# Tuning a nanobody against a PilT domain protein

The target, a PilT domain protein from Nitrospirota (possibly one domain of it): MLFVFVDTSALVAFFDKSDNHHLEAIAKMKVIKQQKIKLLMSDYIFDETVTMVLAKVGHKIAVEVGESILNQHIIKIVSLSDAIKRRAWEYFKRHNDKIYSFTDCTSFVLMEEKGISYYFSFDDDFKRAGFIDIYRRYL

The starting nanobody: QVQLVESGGGLVQAEGSLRLSCLVSGDIFEYGGVGWYRQAPGKQREFVARIFGPVRIKYADSVRGRFTISKDNSKKTLYLQMGSLQPEDTAVYYCRLQDFDSYWGQGTQVTVSS

This is the structural model for those sequences.
């Protein structure tokens, strides 16, 4: 079974019908389910996603999104270890010429630690960090 | 059912060269992180080299400049070209495929004589 990292941009696009990438996110999710791909995310991504939906759309929808993510059997949520957070901080410091958020850096370090090369995201930062868009493989 | 089978180990003199191969069965070879680890007698298994994605290659400091990792997706084979071998490189070398879970080969012995 193939693990693919999913970030906030993809999750927001999937759940927010007004998002510019909504239709594309729906199409990609359909392929992911058909190919029996597992999605990986961190607790930092969960936090960022729910918080962003709260601010962008509202509390009722943020709760529905959080519950949907927590109940999805194809989504694995991993708690970031102290070791990963320390390595992400070093990564953040080294890349002062790029606009990576600290959450992005934790995602990159987690992916590297777990041997995960593919992502589901609409953010260019994963491509810049050297990861591969899963859409190019299956769509 | 991912299976990894290493080959190419053996006895070699110091300063010699050796090429290890790892044949990987399974569709995730192309997508997973692939690498080499080694374990000397009485020591913990240690990282040697890894290919991660299309552009990321990492080496342990102790082998940088002497070892070259590569892969051939069409043959589902991972390689480790080892040059300038020293007695300290003597170990069982393991192939690893990682896609959240880790899959290991049985190992191949490399022995470097002085």
């Amino acid at each position: 079974m193939l693990f693919v990292f999913v970030d906030t941009s993809a999750l927001v696009a999937f759940f927010d019908k007004s998002d510019n990438h909504h239709l594309e996110a729906i199409a990609k999710m359909k392929v992911i389910k058909q190919q029996k791909i597992k999605l990986l995310m961190s607790d930092y991504i969960f936090d960022e996603t729910v918080t962003m939906v709260l601010a962008k759309v509202g509390h009722k929808i943020a709760v529905e999104v959080g519950e949907s993510i927590l109940n999805q059997h194809i989504i694995k949520i991993v708690s970031l270890s102290d070791a990963i957070k320390r390595r992400a901080w070093e990564y953040f410091k080294r890349h002062n010429d790029k606009i990576y958020s600290f959450t992005d850096c934790t995602s990159f370090v987690l992916m590297e630690e777990k041997g995960i090369s593919y992502y589901f995201s609409f953010d260019d930062d994963f491509k810049r960090a050297g990861f591969i868009d899963i859409y190019r493989r299956y769509l | 059912q991912v299976q990894l089978v290493e080959s190419g180990g053996g006895l070699v003199q110091a300063e010699g060269s050796l090429r290890l191969s790892c044949l990987v069965s399974g569709d995730i070879f192309e997508y997973g992180g692939v690498g080499w680890y080694r374990q000397a007698p009485g020591k913990q298994r240690e990282f040697v080299a890894r290919i991660f994605g299309p552009v990321r290659i990492k080496y342990a400091d102790s082998v940088r400049g002497r070892f070259t990792i590569s892969k051939d997706n069409s043959k589902k084979t991972l390689y480790l070209q080892m040059g300038s071998l020293q007695p300290e490189d003597t170990a069982v070398y393991y192939c690893r495929l990682q896609d959240f879970d880790s899959y290991w080969g049985q190992g191949t012995q490399v022995t470097v004589s002085s």

Numbering is sequential along each chain, not by an antibody scheme. The site centres on the target loop Gly115–Ser117. The nanobody's CDR1 meets target Leu2, Tyr118 and Arg137, CDR2 lies across Glu112 and Phe131, and CDR3 reaches Phe3 and Lys114. All structures and outcomes here come from computer predictions of the interface, not from measurement.

Every swap is in the nanobody, and each candidate is built on and compared with the current lead, initially the starting sequence.

## 1. F52Y/G53S

F52Y/G53S ranks lower, with no reliable binding pose. In CDR2, Phe52 rests against target Met111, Ile116 and Phe131, while the Gly53 backbone hydrogen-bonds to target Ser117. Either added hydroxyl-bearing side chain may crowd this close fit.

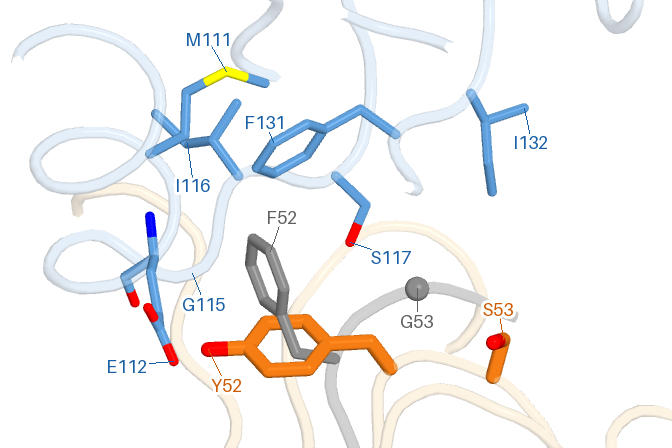
F52Y/G53S overlaid on the earlier pose near target Met111, Ser117 and Phe131, with old side chains gray, new ones orange and target residues blue. Only one of the repeated predictions is pictured each time, with dashes for its possible hydrogen bonds; a bond that most other predictions lack is treated as absent in the text.

## 2. R56N/F100W

R56N/F100W also ranks worse, and its placement is uncertain. Asparagine cannot reproduce the salt bridge from Arg56 to target Glu112. In CDR3, tryptophan may be too bulky where Phe100 meets target Phe3, Leu40 and Val78.

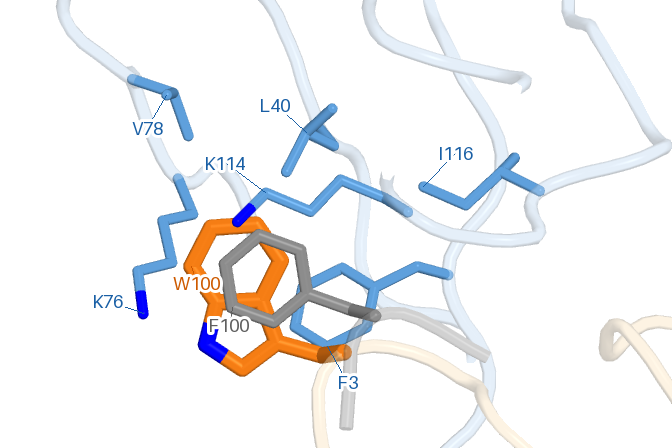
F100W beside target Phe3, Leu40, Lys76 and Val78.

## 3. E30I/Y31Q

E30I/Y31Q is expected to be a weaker binder. Glu30 only grazes the target, but Tyr31 lies against its Leu2, Tyr118 and Arg137. Losing that CDR1 ring is the likelier reason no dependable pose emerges.

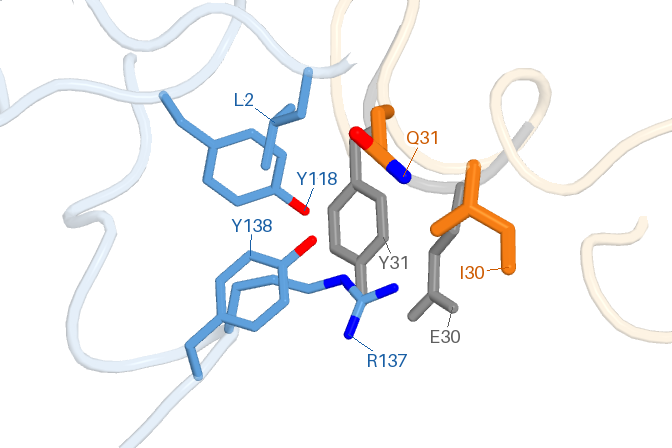
E30I/Y31Q near target Leu2, Tyr118 and Arg137.

## 4. Y31R/D99W/D101Y

Y31R/D99W/D101Y ranks lower and cannot be placed with confidence. Arg31 would bring positive charge near target Arg137, and Trp99 cannot accept hydrogen bonds as Asp99 can near the backbone of target Phe3. Asp101 has little contact to lose.

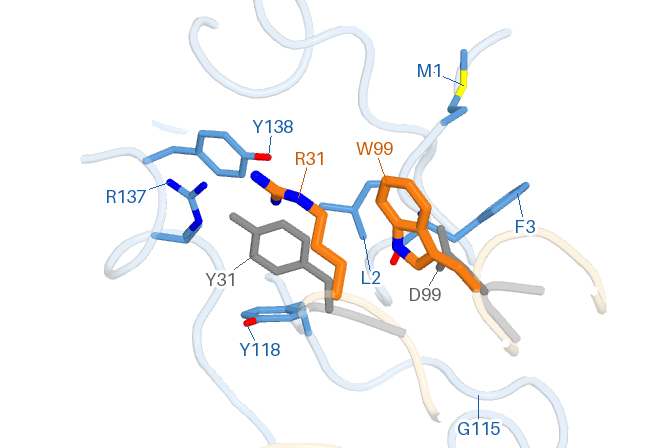
Y31R and D99W superposed on the earlier pose near target Leu2, Phe3 and Arg137.

## 5. Y31F/F52L/P54A

Y31F/F52L/P54A is expected to be a far stronger binder and becomes the current lead. Phe31 gives up tyrosine's hydrogen bond to target Arg137 but gains Val4, Ile37, Ile134 and Tyr138 as neighbours, suggesting that a wholly nonpolar ring settles better here. Leu52 keeps the old contacts except target Met111. Ala54, which has the backbone NH that proline lacks, forms a backbone hydrogen bond with target Gly130.

Nanobody Asp27 also gains a salt bridge to target Arg137, and Gly32 a hydrogen bond to Ser117. The three swaps share the credit.

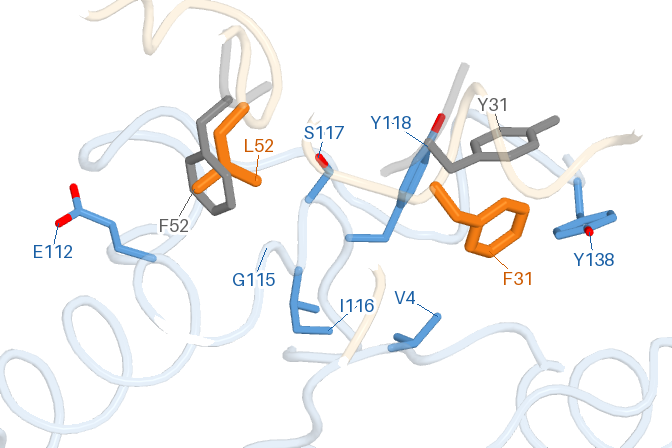
Y31F and F52L among target Val4, Ile116, Ser117, Tyr118 and Tyr138.

## 6. A54Y/Q98Y

A54Y/Q98Y ranks far worse, without a trustworthy pose. Ala54 sits against target Ile132, and Gln98 hydrogen-bonds to the backbone of target Glu113. A rigid ring at 98 may be unable to copy that flexible reach, though either swap could be responsible.

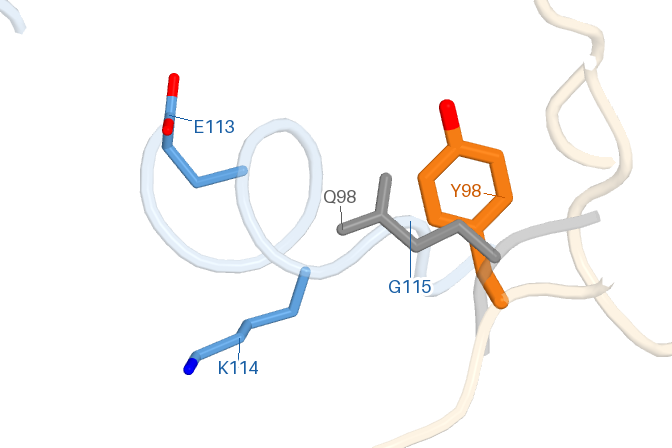
Q98Y beside target Glu113, Lys114 and Gly115.

## 7. D27Y/L52N

With D27Y/L52N the ranking is much lower, and the pose becomes uncertain. Tyr27 cannot form a salt bridge to target Arg137. Asn52 puts a polar amide against target Ile116 and Phe131, probably a poor substitute for leucine.

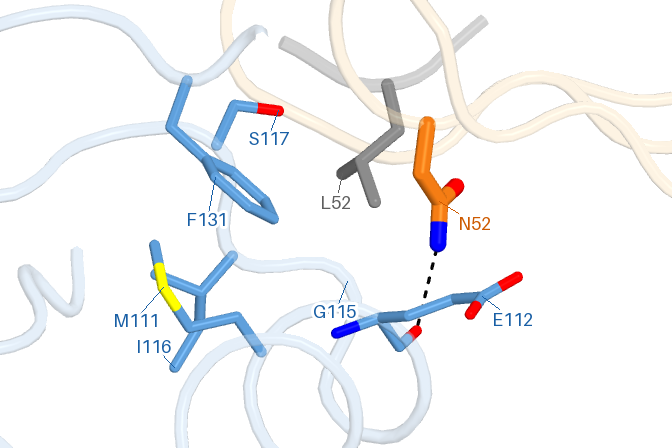
L52N near target Glu112, Ile116 and Phe131.

## 8. D27R/G33D

D27R/G33D is expected to be a much weaker binder and has no convincing pose. Arg27 would face the like charge of target Arg137. Gly33 pairs backbone to backbone with target Gly115, an approach that may leave no room for aspartate.

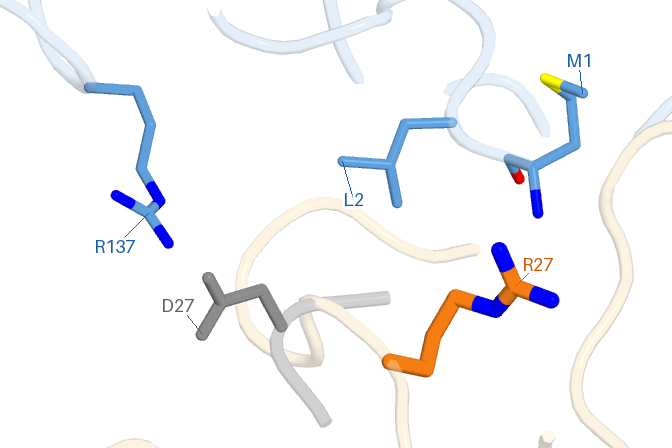
D27R laid over the earlier pose near target Met1, Leu2 and Arg137.

## 9. G33P/D99E

G33P/D99E ranks far lower, again with no reliable placement. Proline restricts the backbone and may break the pairing with target Gly115. Glu99 keeps aspartate's charge but could overshoot the backbone of target Phe3.

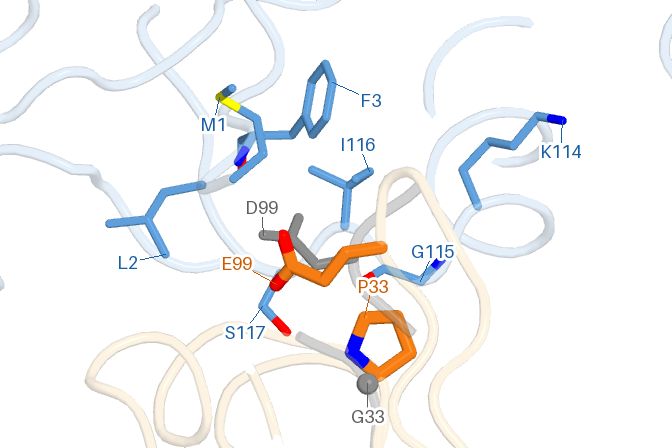
G33P/D99E superposed on the earlier pose near target Phe3 and Gly115.

## 10. R56Y/Y103L

R56Y/Y103L ranks much worse, leaving the binding mode unresolved. Tyr103 only brushes target Met1, whereas Arg56 pairs with target Glu112, hydrogen-bonds to the Ala129 backbone and lies against Phe131. Losing arginine is the more plausible cause.

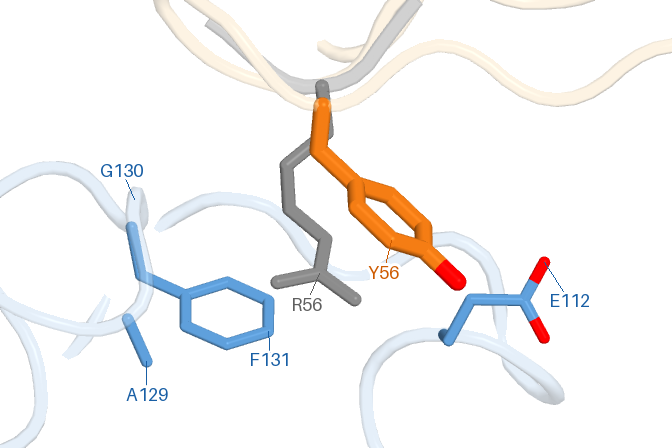
R56Y beside target Glu112, Ala129, Gly130 and Phe131.

## 11. V55D/Q98K

V55D/Q98K ranks higher and takes over as the current lead. Lys98 repeats glutamine's hydrogen bond to the target Glu113 backbone and its contacts with Lys114 and Gly115. Asp55, like valine, scarcely reaches target Gly130. Some contacts disappear, including nanobody Arg50's hydrogen bond to target Glu112, so the contacts do not explain the gain.

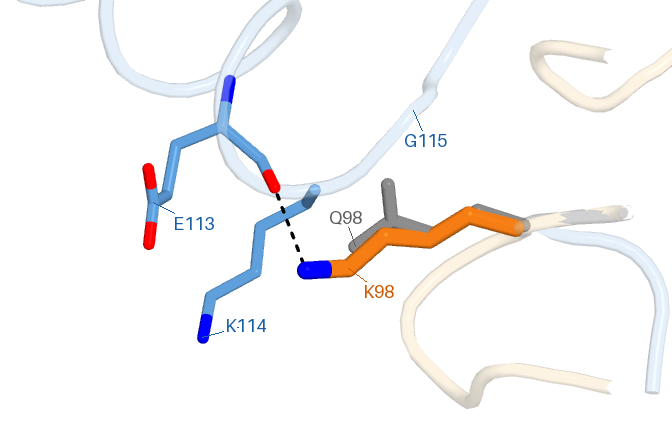
Q98K beside target Glu113, Lys114 and Gly115.

## 12. D27N/G53N

D27N/G53N ranks far worse and yields no dependable pose. Asn27 lacks the charge that pairs with target Arg137, while Asn53 adds a side chain where the nanobody backbone approaches target Ser117.

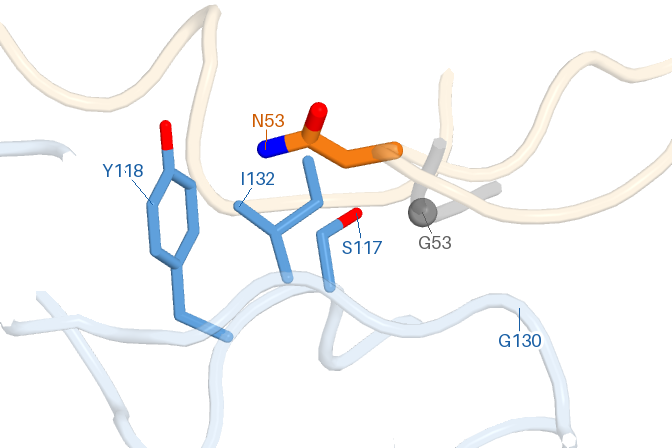
G53N overlaid on the earlier pose near target Ser117, Tyr118 and Ile132.

## 13. D27V/F31L/L52A

D27V/F31L/L52A is expected to be a far weaker binder, with an uncertain pose. Val27 cannot pair with target Arg137. Leu31 and Ala52 remain nonpolar but are probably too small to cover the surfaces around target Tyr118 and Phe131.

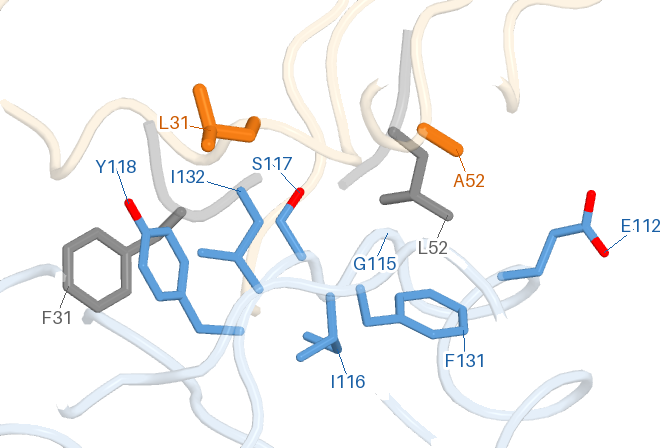
F31L and L52A laid over the earlier pose near target Ile116, Tyr118 and Phe131.

## 14. D99N/F100L

D99N/F100L ranks better and is the new current lead. Asn99 keeps the hydrogen bond to the target Phe3 backbone and adds one to the Gly115 backbone, plausibly because an amide can both accept and donate. Leu100 loses target Leu40 and Val78 but keeps Phe3, Lys76 and the backbone pairing with Lys114. The added bond may explain the gain, though neither swap is tested alone.

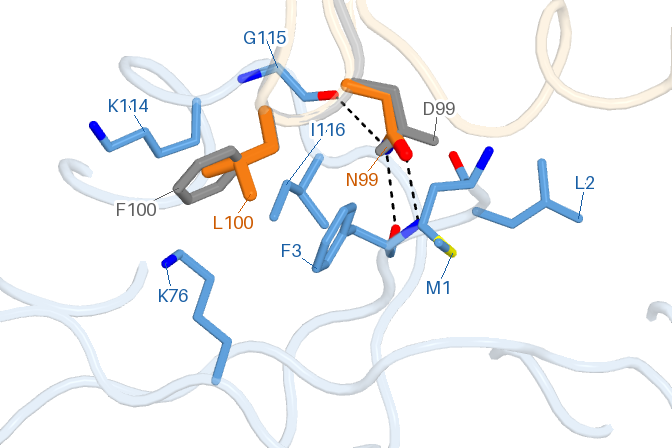
D99N/F100L among target Phe3, Lys76, Lys114 and Gly115.

## 15. A54W/N99Q

A54W/N99Q ranks lower. Trp54 keeps the backbone bond to target Gly130 and adds packing against Gly130 and Arg136. The longer Gln99 still bonds to target Phe3 but no longer to Gly115, which nanobody Lys98 also stops touching. These losses may outweigh the extra packing.

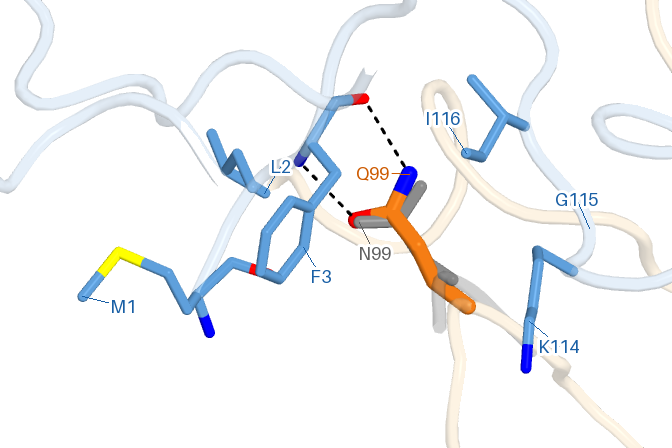
N99Q beside target Phe3, Lys114 and Gly115.

## 16. G53S/L100M

G53S/L100M ranks much lower and cannot be reliably placed. Methionine seems a modest change against target Phe3 and Lys76, so suspicion falls on Ser53, which again displaces the glycine beside target Ser117.

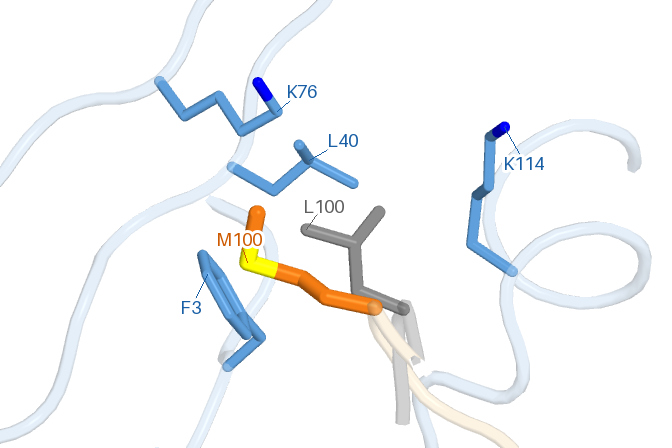
L100M superposed on the earlier pose near target Phe3, Leu40, Lys76 and Lys114.

## 17. D27S/G53E

D27S/G53E is expected to be a much weaker binder, with no convincing pose. Ser27 gives up the salt bridge to target Arg137, and Glu53 may force a charged side chain into the close approach to target Ser117.

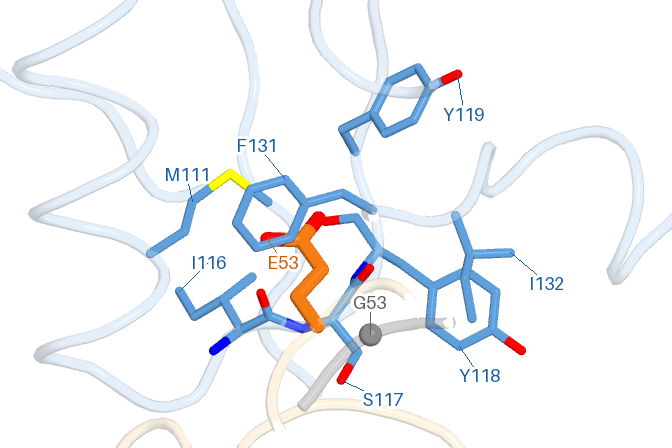
G53E overlaid on the earlier pose near target Ile116, Ser117 and Phe131.

## 18. I28L/L100F

I28L/L100F ranks about the same, so the current lead stays. Leu28 touches target Leu2 as isoleucine does, and Phe100 regains target Leu40. Nanobody Glu30 gains a hydrogen bond to target Tyr118, while Phe31 trades target Ile37 and Ile134 for Arg137. The Asp27 salt bridge disappears without a net penalty, suggesting that it is not indispensable.

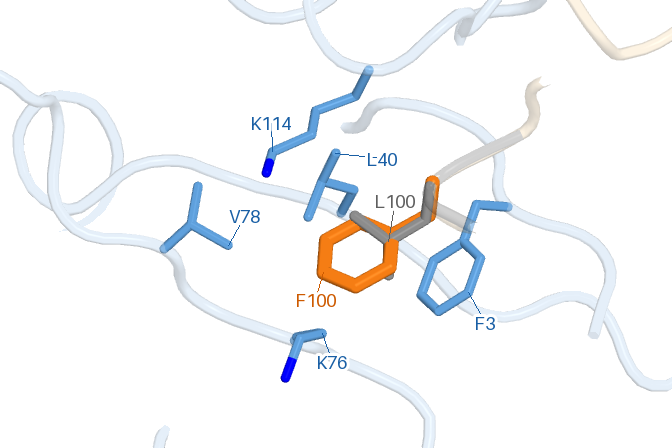
L100F among target Phe3, Leu40, Lys76 and Val78.

## What this target wants

The best design is candidate 14, carrying Y31F/F52L/P54A/V55D/Q98K/D99N/F100L: QVQLVESGGGLVQAEGSLRLSCLVSGDIFEFGGVGWYRQAPGKQREFVARILGADRIKYADSVRGRFTISKDNSKKTLYLQMGSLQPEDTAVYYCRLKNLDSYWGQGTQVTVSS

It ranks far higher than the start, and its interface is predicted with confidence.

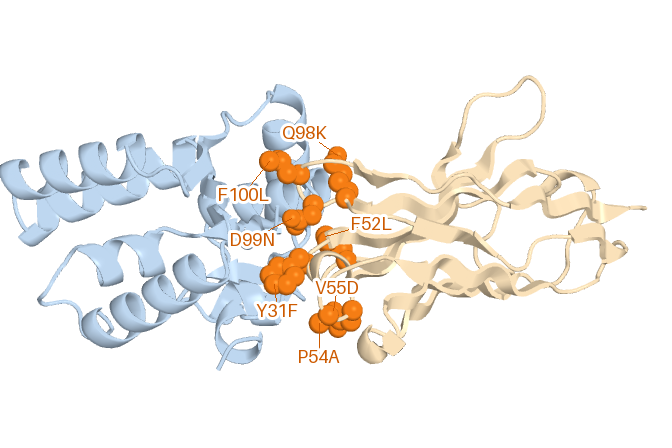
The final complex, with the target pale blue, the nanobody pale orange and side chains that differ from the start as orange spheres.

Because swaps always come in groups, preferences at single positions are inferences. The predictions favor three nonpolar anchors on the nanobody: phenylalanine at 31 against target Leu2, Val4 and Tyr118, leucine at 52 against Ile116 and Phe131, and leucine or phenylalanine at 100 against Phe3.

Between these, they favor close backbone pairing, with nanobody Gly33 at target Gly115, Gly53 at Ser117 and Ala54 at Gly130. Asparagine suits position 99, where it bridges two parts of the target backbone, and a flexible polar side chain such as lysine suits 98. Arg56 is worth keeping opposite target Glu112, as is, less certainly, Asp27 opposite Arg137.

The predictions disfavor replacing either glycine or Arg56, losing the ring at 31, placing polar or very small residues at 52, and lengthening the side chain at 99.